Engineer: An arginine on one of the target's helices meets this nanobody's framework through both a salt bridge and a hydrogen bond. The target is a eukaryotic stress-response A/B barrel domain-containing protein.

Target sequence: MAIRHVVMFQFVETATATQRQAVRDGLRALKARIPEIKAIQCNHDAGLQPTGNFDFCATVDFESINDYKVYQTHADHQQLIAEAIKPILKARAAVQFELE

Starting nanobody: QVQLQESGGGLVQPGGSLRLSCAASGRTDRISAGSWFRQAPGKEREFVATAIVASSLRFYADSVQGRFTVSRDNAKNTVYLQMNSLKPEDTAVYYCAIYRYESDDEEEVYWGQGTQVTVSS

Here is the predicted structure of the unmutated complex.
């Protein structure tokens, strides 16, 4: 059962451009490190709304629930969370859904 | 366009060390990461290590963790791979990969020509 994981972040106002870039670059780099990632796309919000949007979105695809669980607990994914995401994270929302 | 010059390969005995270099030239603004891959004869190209430009984050394949160190000199647009405690199974052609944003939404990868590393007695 193929799975799509979607996560959105709101960053604290004090987050620097470099800190925000590290989140995007770090997530994209996991594709080469974690073979279970079938596809990943992530970027900063395009700024098309004046208020109310999250700052960042990532979409990560997996071929199975087990592959998602490998990603979820992977040490390098957890390192990225601890070192790049959590220090600037204000809010997080996520969903995983079955791909047809 | 980004052009890559790899160097530092060669023949070394088991337990020895080598340092690979990959110098980027041309359009070197907006580089996001430098990575190393390797390919042994008859095998698929495999990930070795990555250095993220915007942070101190470094990722390593399990097989090289603790023995290899990836680093980057931003002023020279050069990524390095320090390989210690080399084993015969590290024998491969090593490729540098430089990731650069062509636009905010499009990232392209540029590959070096490869440098041979041979570990044998």
């Amino acid at each position: 059962m193929a799975i799509r994981h979607v996560v959105m972040f709101q960053f604290v106002e004090t987050a620097t451009a470099t800190q925000r870039q590290a989140v995007r670059d770090g997530l994209r780099a996991l594709k080469a490190r974690i073979p279970e990632i079938k596809a990943i796309q992530c970027n900063h919000d395009a700024g098309l709304q004046p208020t109310g949007n999250f700052d960042f979105c990532a979409t990560v695809d997996f071929e199975s629930i087990n592959d998602y669980k490998v990603y979820q607990t992977h040490a390098d994914h957890q390192q990225l969370i601890a070192e790049a995401i959590k220090p600037i994270l204000k809010a997080r929302a996520a969903v995983q859904f079955e791909l047809e | 366009q980004v052009q890559l010059q790899e160097s530092g390969g060669g023949l070394v005995q088991p337990g020895g060390s080598l340092r690979l270099s990959c110098a980027a030239s041309g359009r070197t603004d907006r580089i996001s990461a430098g990575s190393w891959f390797r390919q042994a004869p008859g095998k698929e190209r495999e990930f070795v290590a990555t250095a993220i430009v915007a942070s101190s984050l470094r990722f390593y394949a399990d097989s090289v963790q603790g023995r290899f160190t990836v680093s980057r000199d931003n002023a020279k647009n050069t990524v390095y791979l320090q390989m210690n405690s080399l084993k015969p199974e590290d024998t491969a052609v090593y490729y540098c990969a430089i990731y650069r944003y062509e636009s905010d939404d499009e990232e392209e990868v540029y590959w070096g020509q490869g440098t041979q590393v041979t570990v044998s007695s």

Analyst: That arginine is the target's R33, which pairs with the binder's D62 and the backbone of its Y60. CDR2 lies across the target's helices, while CDR3 reaches target R24, D25, R28 and the strand residue N43. Numbering is sequential along each chain, with no antibody scheme. All structures and outcomes here are computed, and none comes from an assay.

Engineer: The starting design is the current lead. Does Y101W, in CDR3, hurt its binding?

Analyst: Yes, it is predicted to hurt badly. Y101 hydrogen-bonds to target R24, D25 and R28 and rests against both arginines. With tryptophan there is no reliable pose, perhaps because the double ring is too broad for that space.

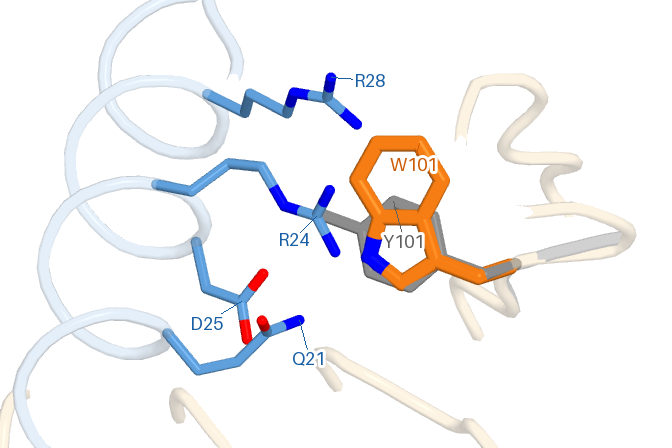
Y101W overlaid on the earlier pose near target R24, D25 and R28, with the old side chain gray, the new one orange and target residues blue. Throughout, dashed lines are the polar contacts of just the one model drawn; the description keeps to bonds found in a majority of the models.

Engineer: Does I52F, in CDR2, lose or gain affinity relative to the current lead?

Analyst: It loses a great deal of predicted affinity. I52 sits against target D25, and the phenylalanine variant finds no convincing placement. A rigid ring may need more room than the helix surface leaves.

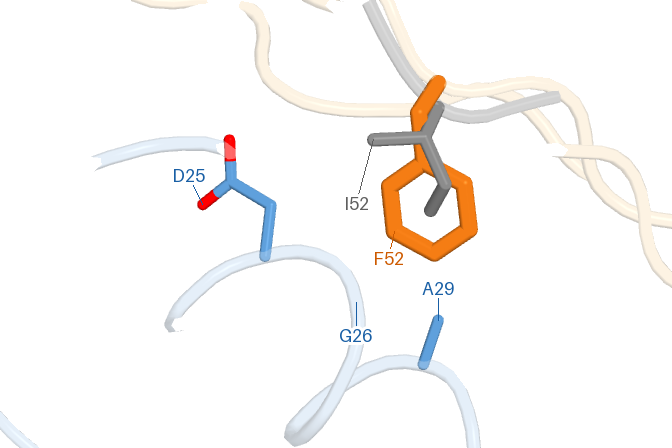
I52F overlaid on the earlier pose, with target D25, G26 and A29.

Engineer: Any binding benefit from L57F/F59L, both in CDR2?

Analyst: None, the pair is a major predicted liability. L57 lies on target Q79, L80 and E83, while F59 covers A29, L30, R33 and D76. Swapping them keeps the hydrophobic character but leaves no dependable pose. Shape probably matters, though either change could be responsible.

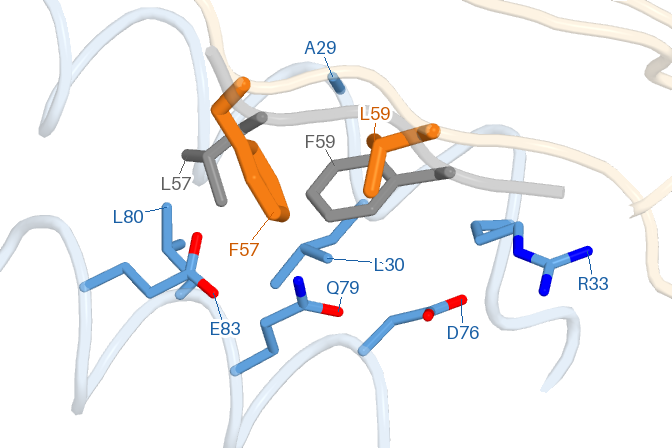
L57F/F59L beside target A29, L30, R33, D76, Q79, L80 and E83.

Engineer: What is the expected effect of T50S/S55R, also in CDR2?

Analyst: It is expected to diminish binding sharply. T50 only grazes target A29, as S55 does A22, yet the variant has no trustworthy pose. Such light contacts don't explain a loss this large.

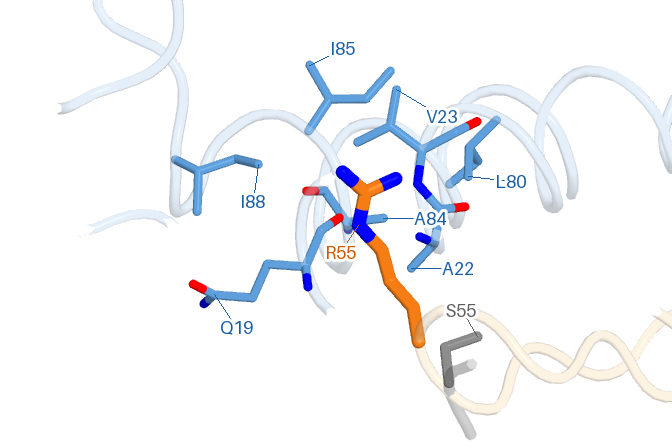
S55R overlaid on the earlier pose, near target A22, L80 and A84.

Engineer: Does L57I/Y101L hurt binding?

Analyst: Yes, severely, in the prediction. Isoleucine moves the branch point of the side chain lying on target L80, and leucine removes the flat ring against R24 and R28. No clear binding mode emerges, and this step cannot separate the two effects.

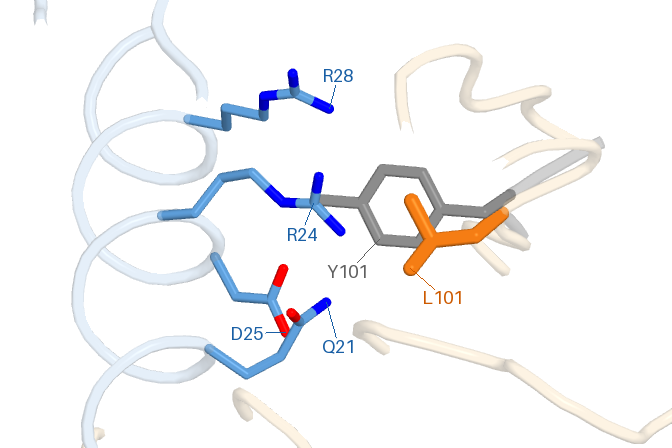
Y101L overlaid on the earlier pose, with target R24, D25 and R28.

Engineer: Does L57P/Y101I lose or gain affinity?

Analyst: It loses heavily in the model, and its placement is uncertain. Proline constrains the CDR2 backbone and shortens the reach toward target Q79, L80 and E83. Isoleucine offers R24 and R28 no aromatic face. Either could account for the result.

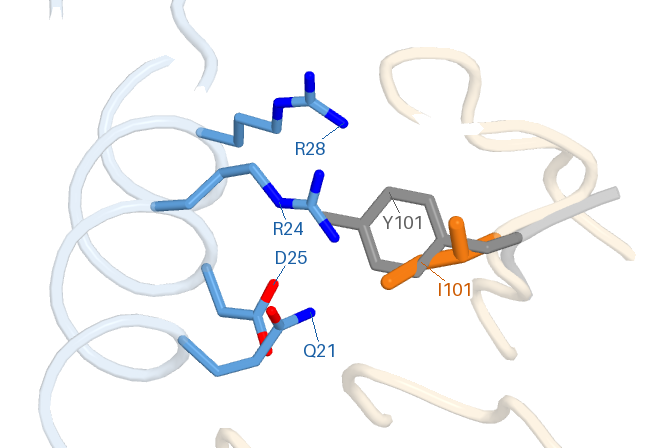
Y101I overlaid on the earlier pose, next to target R24, D25 and R28.

Engineer: Any benefit from S55P/D104W, spanning CDR2 and CDR3?

Analyst: None, and the predicted cost is large. S55 skims target A22, and D104 makes a backbone hydrogen bond to R24. The variant has no credible pose. Proline might distort CDR2, or tryptophan might fit poorly where an acid sat beside an arginine.

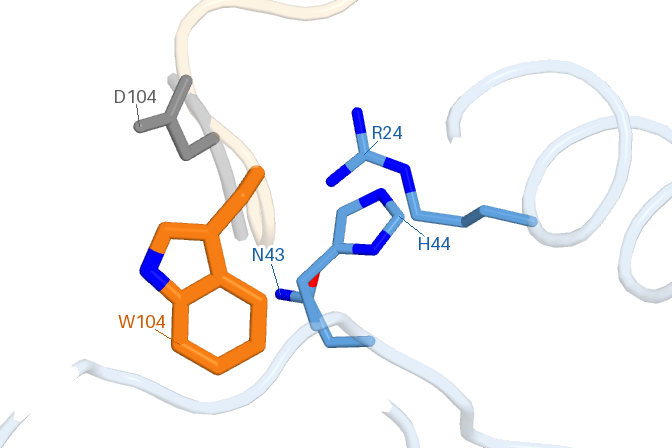
D104W overlaid on the earlier pose, with target R24, N43 and H44.

Engineer: What should I expect from S32I/Y101E, in CDR1 and CDR3?

Analyst: Expect much weaker binding. The binder's S32 just brushes target D25. Glutamate at 101 could in principle pair with R24 or R28, but it gives up the ring and brings a negative charge near D25. No firm pose results, and neither change can be singled out.

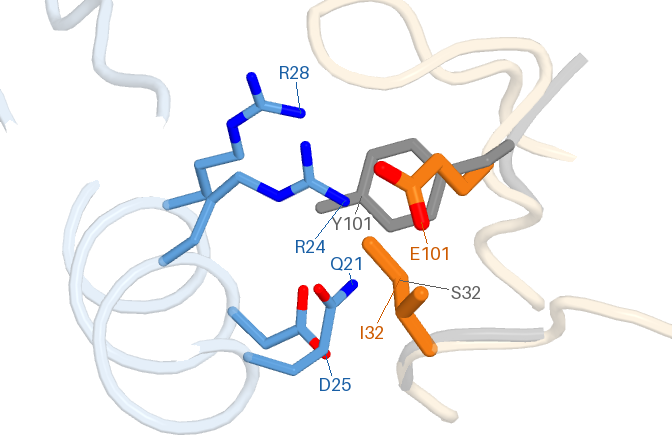
S32I/Y101E overlaid on the earlier pose, near target R24, D25 and R28.

Engineer: Does Y101K/D104T hurt binding?

Analyst: Yes, the predicted damage is severe, with no settled placement. Lysine replaces the ring between target R24 and R28 with a positive charge, while threonine removes an acid near R24. Repulsion is plausible, though the two changes remain entangled.

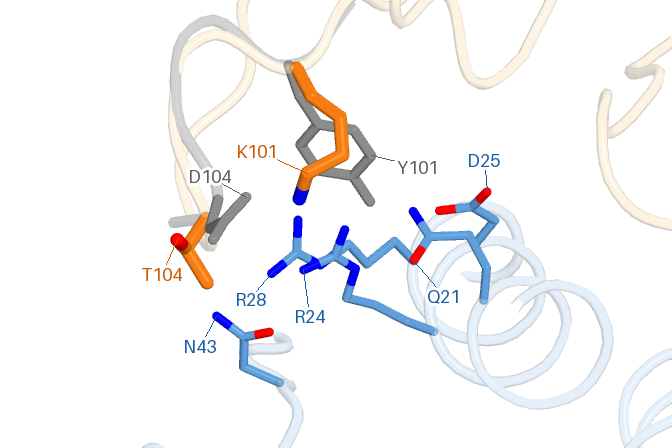
Y101K/D104T overlaid on the earlier pose, with target R24, D25, R28 and N43.

Engineer: Does S32F/A33Y, in CDR1, lose or gain affinity?

Analyst: It gains predicted affinity and becomes the current lead. The binder's S32 hardly reached target D25, and its A33 had no steady partner. Now F32 rests on target D25 and R28, and Y33 on target A29 and A32. CDR2 adjusts too: I52 trades D25 for A29, and A54 loses Q21 and A22. Covering more of the helix probably helps, but neither ring can take the credit alone.

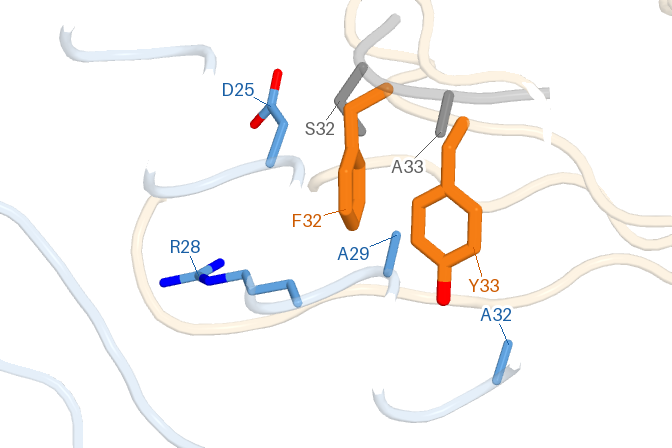
S32F/A33Y beside target D25, R28, A29 and A32.

Engineer: On that lead, any benefit from L57R?

Analyst: None, it is a serious predicted liability. Leucine lies against target Q79, L80 and E83. Arginine might seem a partner for E83, but no reliable pose forms. Because this change comes alone, it suggests that the hydrophobic fit against L80 is worth more than a possible salt bridge.

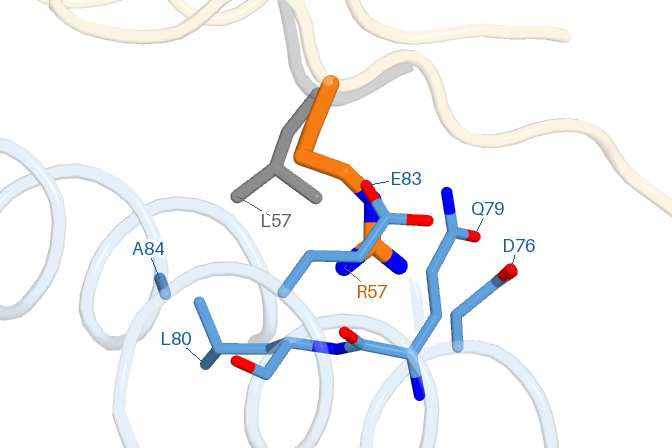
L57R overlaid on the earlier pose, with target Q79, L80 and E83.

Engineer: What is the expected effect of Y33W/R58H, in CDR1 and CDR2?

Analyst: It is expected to diminish binding greatly. The binder's Y33 covers target A29 and A32, while R58 only grazes Q79. The variant cannot be placed with confidence. Tryptophan may be too wide against the helix, although histidine could also contribute.

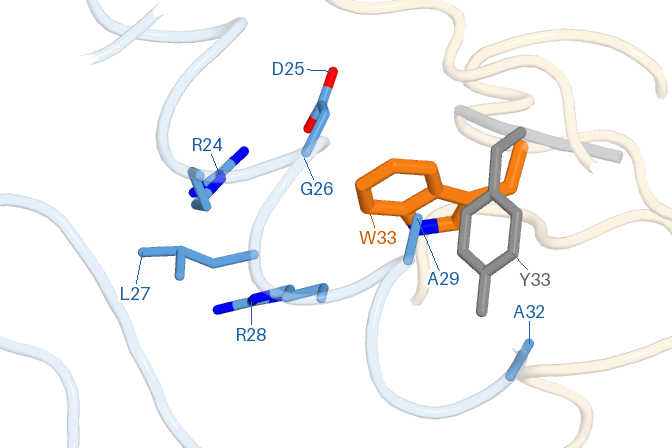
Y33W overlaid on the earlier pose, near target R28, A29 and A32.

Engineer: Does S55Y/Y99H, in CDR2 and CDR3, hurt binding?

Analyst: Yes, it is predicted to hurt a lot, leaving no convincing pose. S55 is only just in reach of target A22, as Y99 is of target A32, so the contacts say little about why. They may help shape their loops.

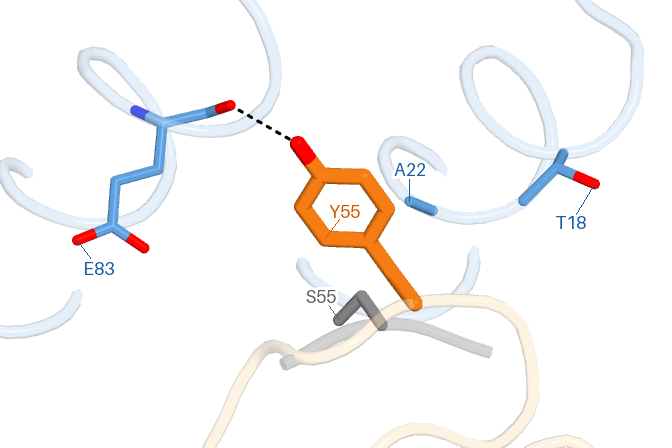
S55Y with target T18, A22 and E83.

Engineer: Does F32A lose or gain affinity?

Analyst: It gains a great deal in the prediction and becomes the current lead. F32 lay on target D25 and R28, whereas alanine only brushes D25. The binder's Y33 trades target A32 for R28, and A54 recovers Q21 and A22, although D104 loses a backbone hydrogen bond to R28. The ring probably kept its neighbors from settling, so a residue can make contacts and still be a burden.

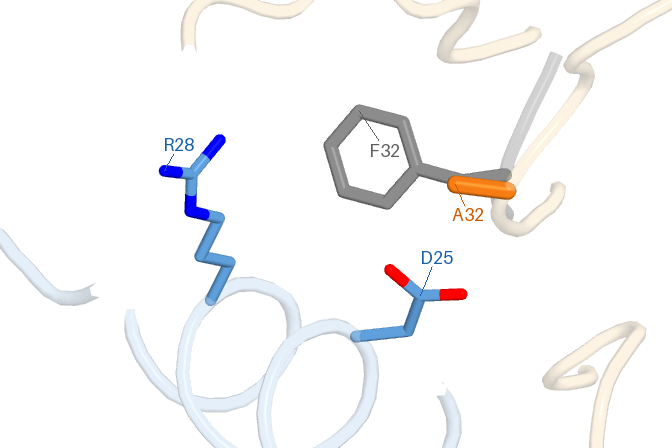
F32A beside target D25 and R28.

Engineer: Any benefit from Y101F/D105E, both in CDR3?

Analyst: Yes, a predicted benefit, and both changes join the current lead. F101 gives up tyrosine's hydrogen bonds to target R24 and D25 and its packing on D25, but stays against R24 and R28. D105 was only skimming R28 and N43, and the longer E105 hydrogen-bonds to N43.

Nearby, D104 exchanges its backbone hydrogen bond to R24 for a salt bridge and gains a backbone hydrogen bond to target Q41. The binder's Y33 also bonds to the backbone of R28. The credit cannot be divided, but the hydroxyl at 101 appears dispensable here.

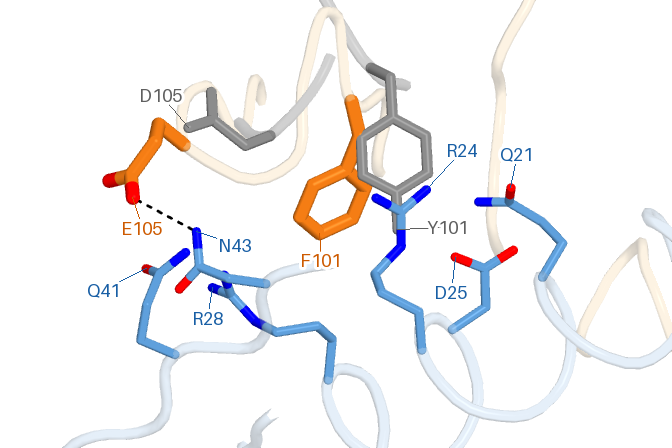
Y101F/D105E with target R24, D25, R28, Q41 and N43.

Engineer: What is the expected effect of F59W?

Analyst: It is expected to diminish binding markedly. Tryptophan keeps phenylalanine's contacts with target A29, L30, R33 and D76, and adds packing on G26 and a hydrogen bond to Q79. However, the binder's E105 loses its bond to N43. The larger ring may shift the whole binder, though the contacts only partly explain so large a drop.

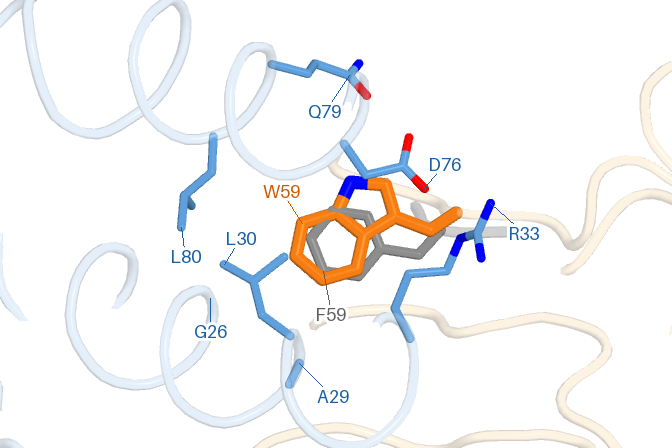
F59W among target G26, A29, L30, R33, D76 and Q79.

Engineer: Which design is best overall?

Analyst: The one carrying S32A/A33Y/Y101F/D105E. Its predicted binding is far better than that of the start, and its modelled interface is confident.

Final sequence: QVQLQESGGGLVQPGGSLRLSCAASGRTDRIAYGSWFRQAPGKEREFVATAIVASSLRFYADSVQGRFTVSRDNAKNTVYLQMNSLKPEDTAVYYCAIYRFESDEEEEVYWGQGTQVTVSS

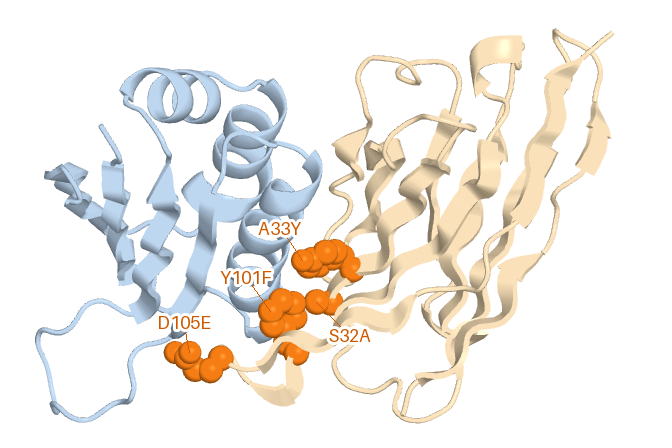
The whole final complex, with the target pale blue, the binder pale orange and side chains that differ from the start as orange spheres.

Engineer: What does this target want from a binder?

Analyst: The predictions favor a closely fitted cover for its helices. In CDR1, that means a small alanine at binder position 32, against target D25, and tyrosine at 33, over R28 and A29. In CDR2, they favor I52 on target A29, A54 on Q21 and A22, L57 on L80 and its neighbors, and F59 between L30 and D76. Framework F37 and F47 cover target A32, while Y60 and D62 hold R33.

In CDR3, they favor a six-membered aromatic ring at 101, against target R24 and R28, with acids nearby. D104 pairs with R24 and reaches the strand at Q41, N43 and H44, E105 bonds to N43, and E107 pairs with R28.

The clearest things to avoid, each a predicted loss on its own, are phenylalanine at binder positions 32 or 52, arginine at 57, and tryptophan at 59 or 101. Replacing S55 or putting a nonaromatic residue at 101 also fares badly, though those changes always come with another. On this surface, the predictions favor fit over added bulk.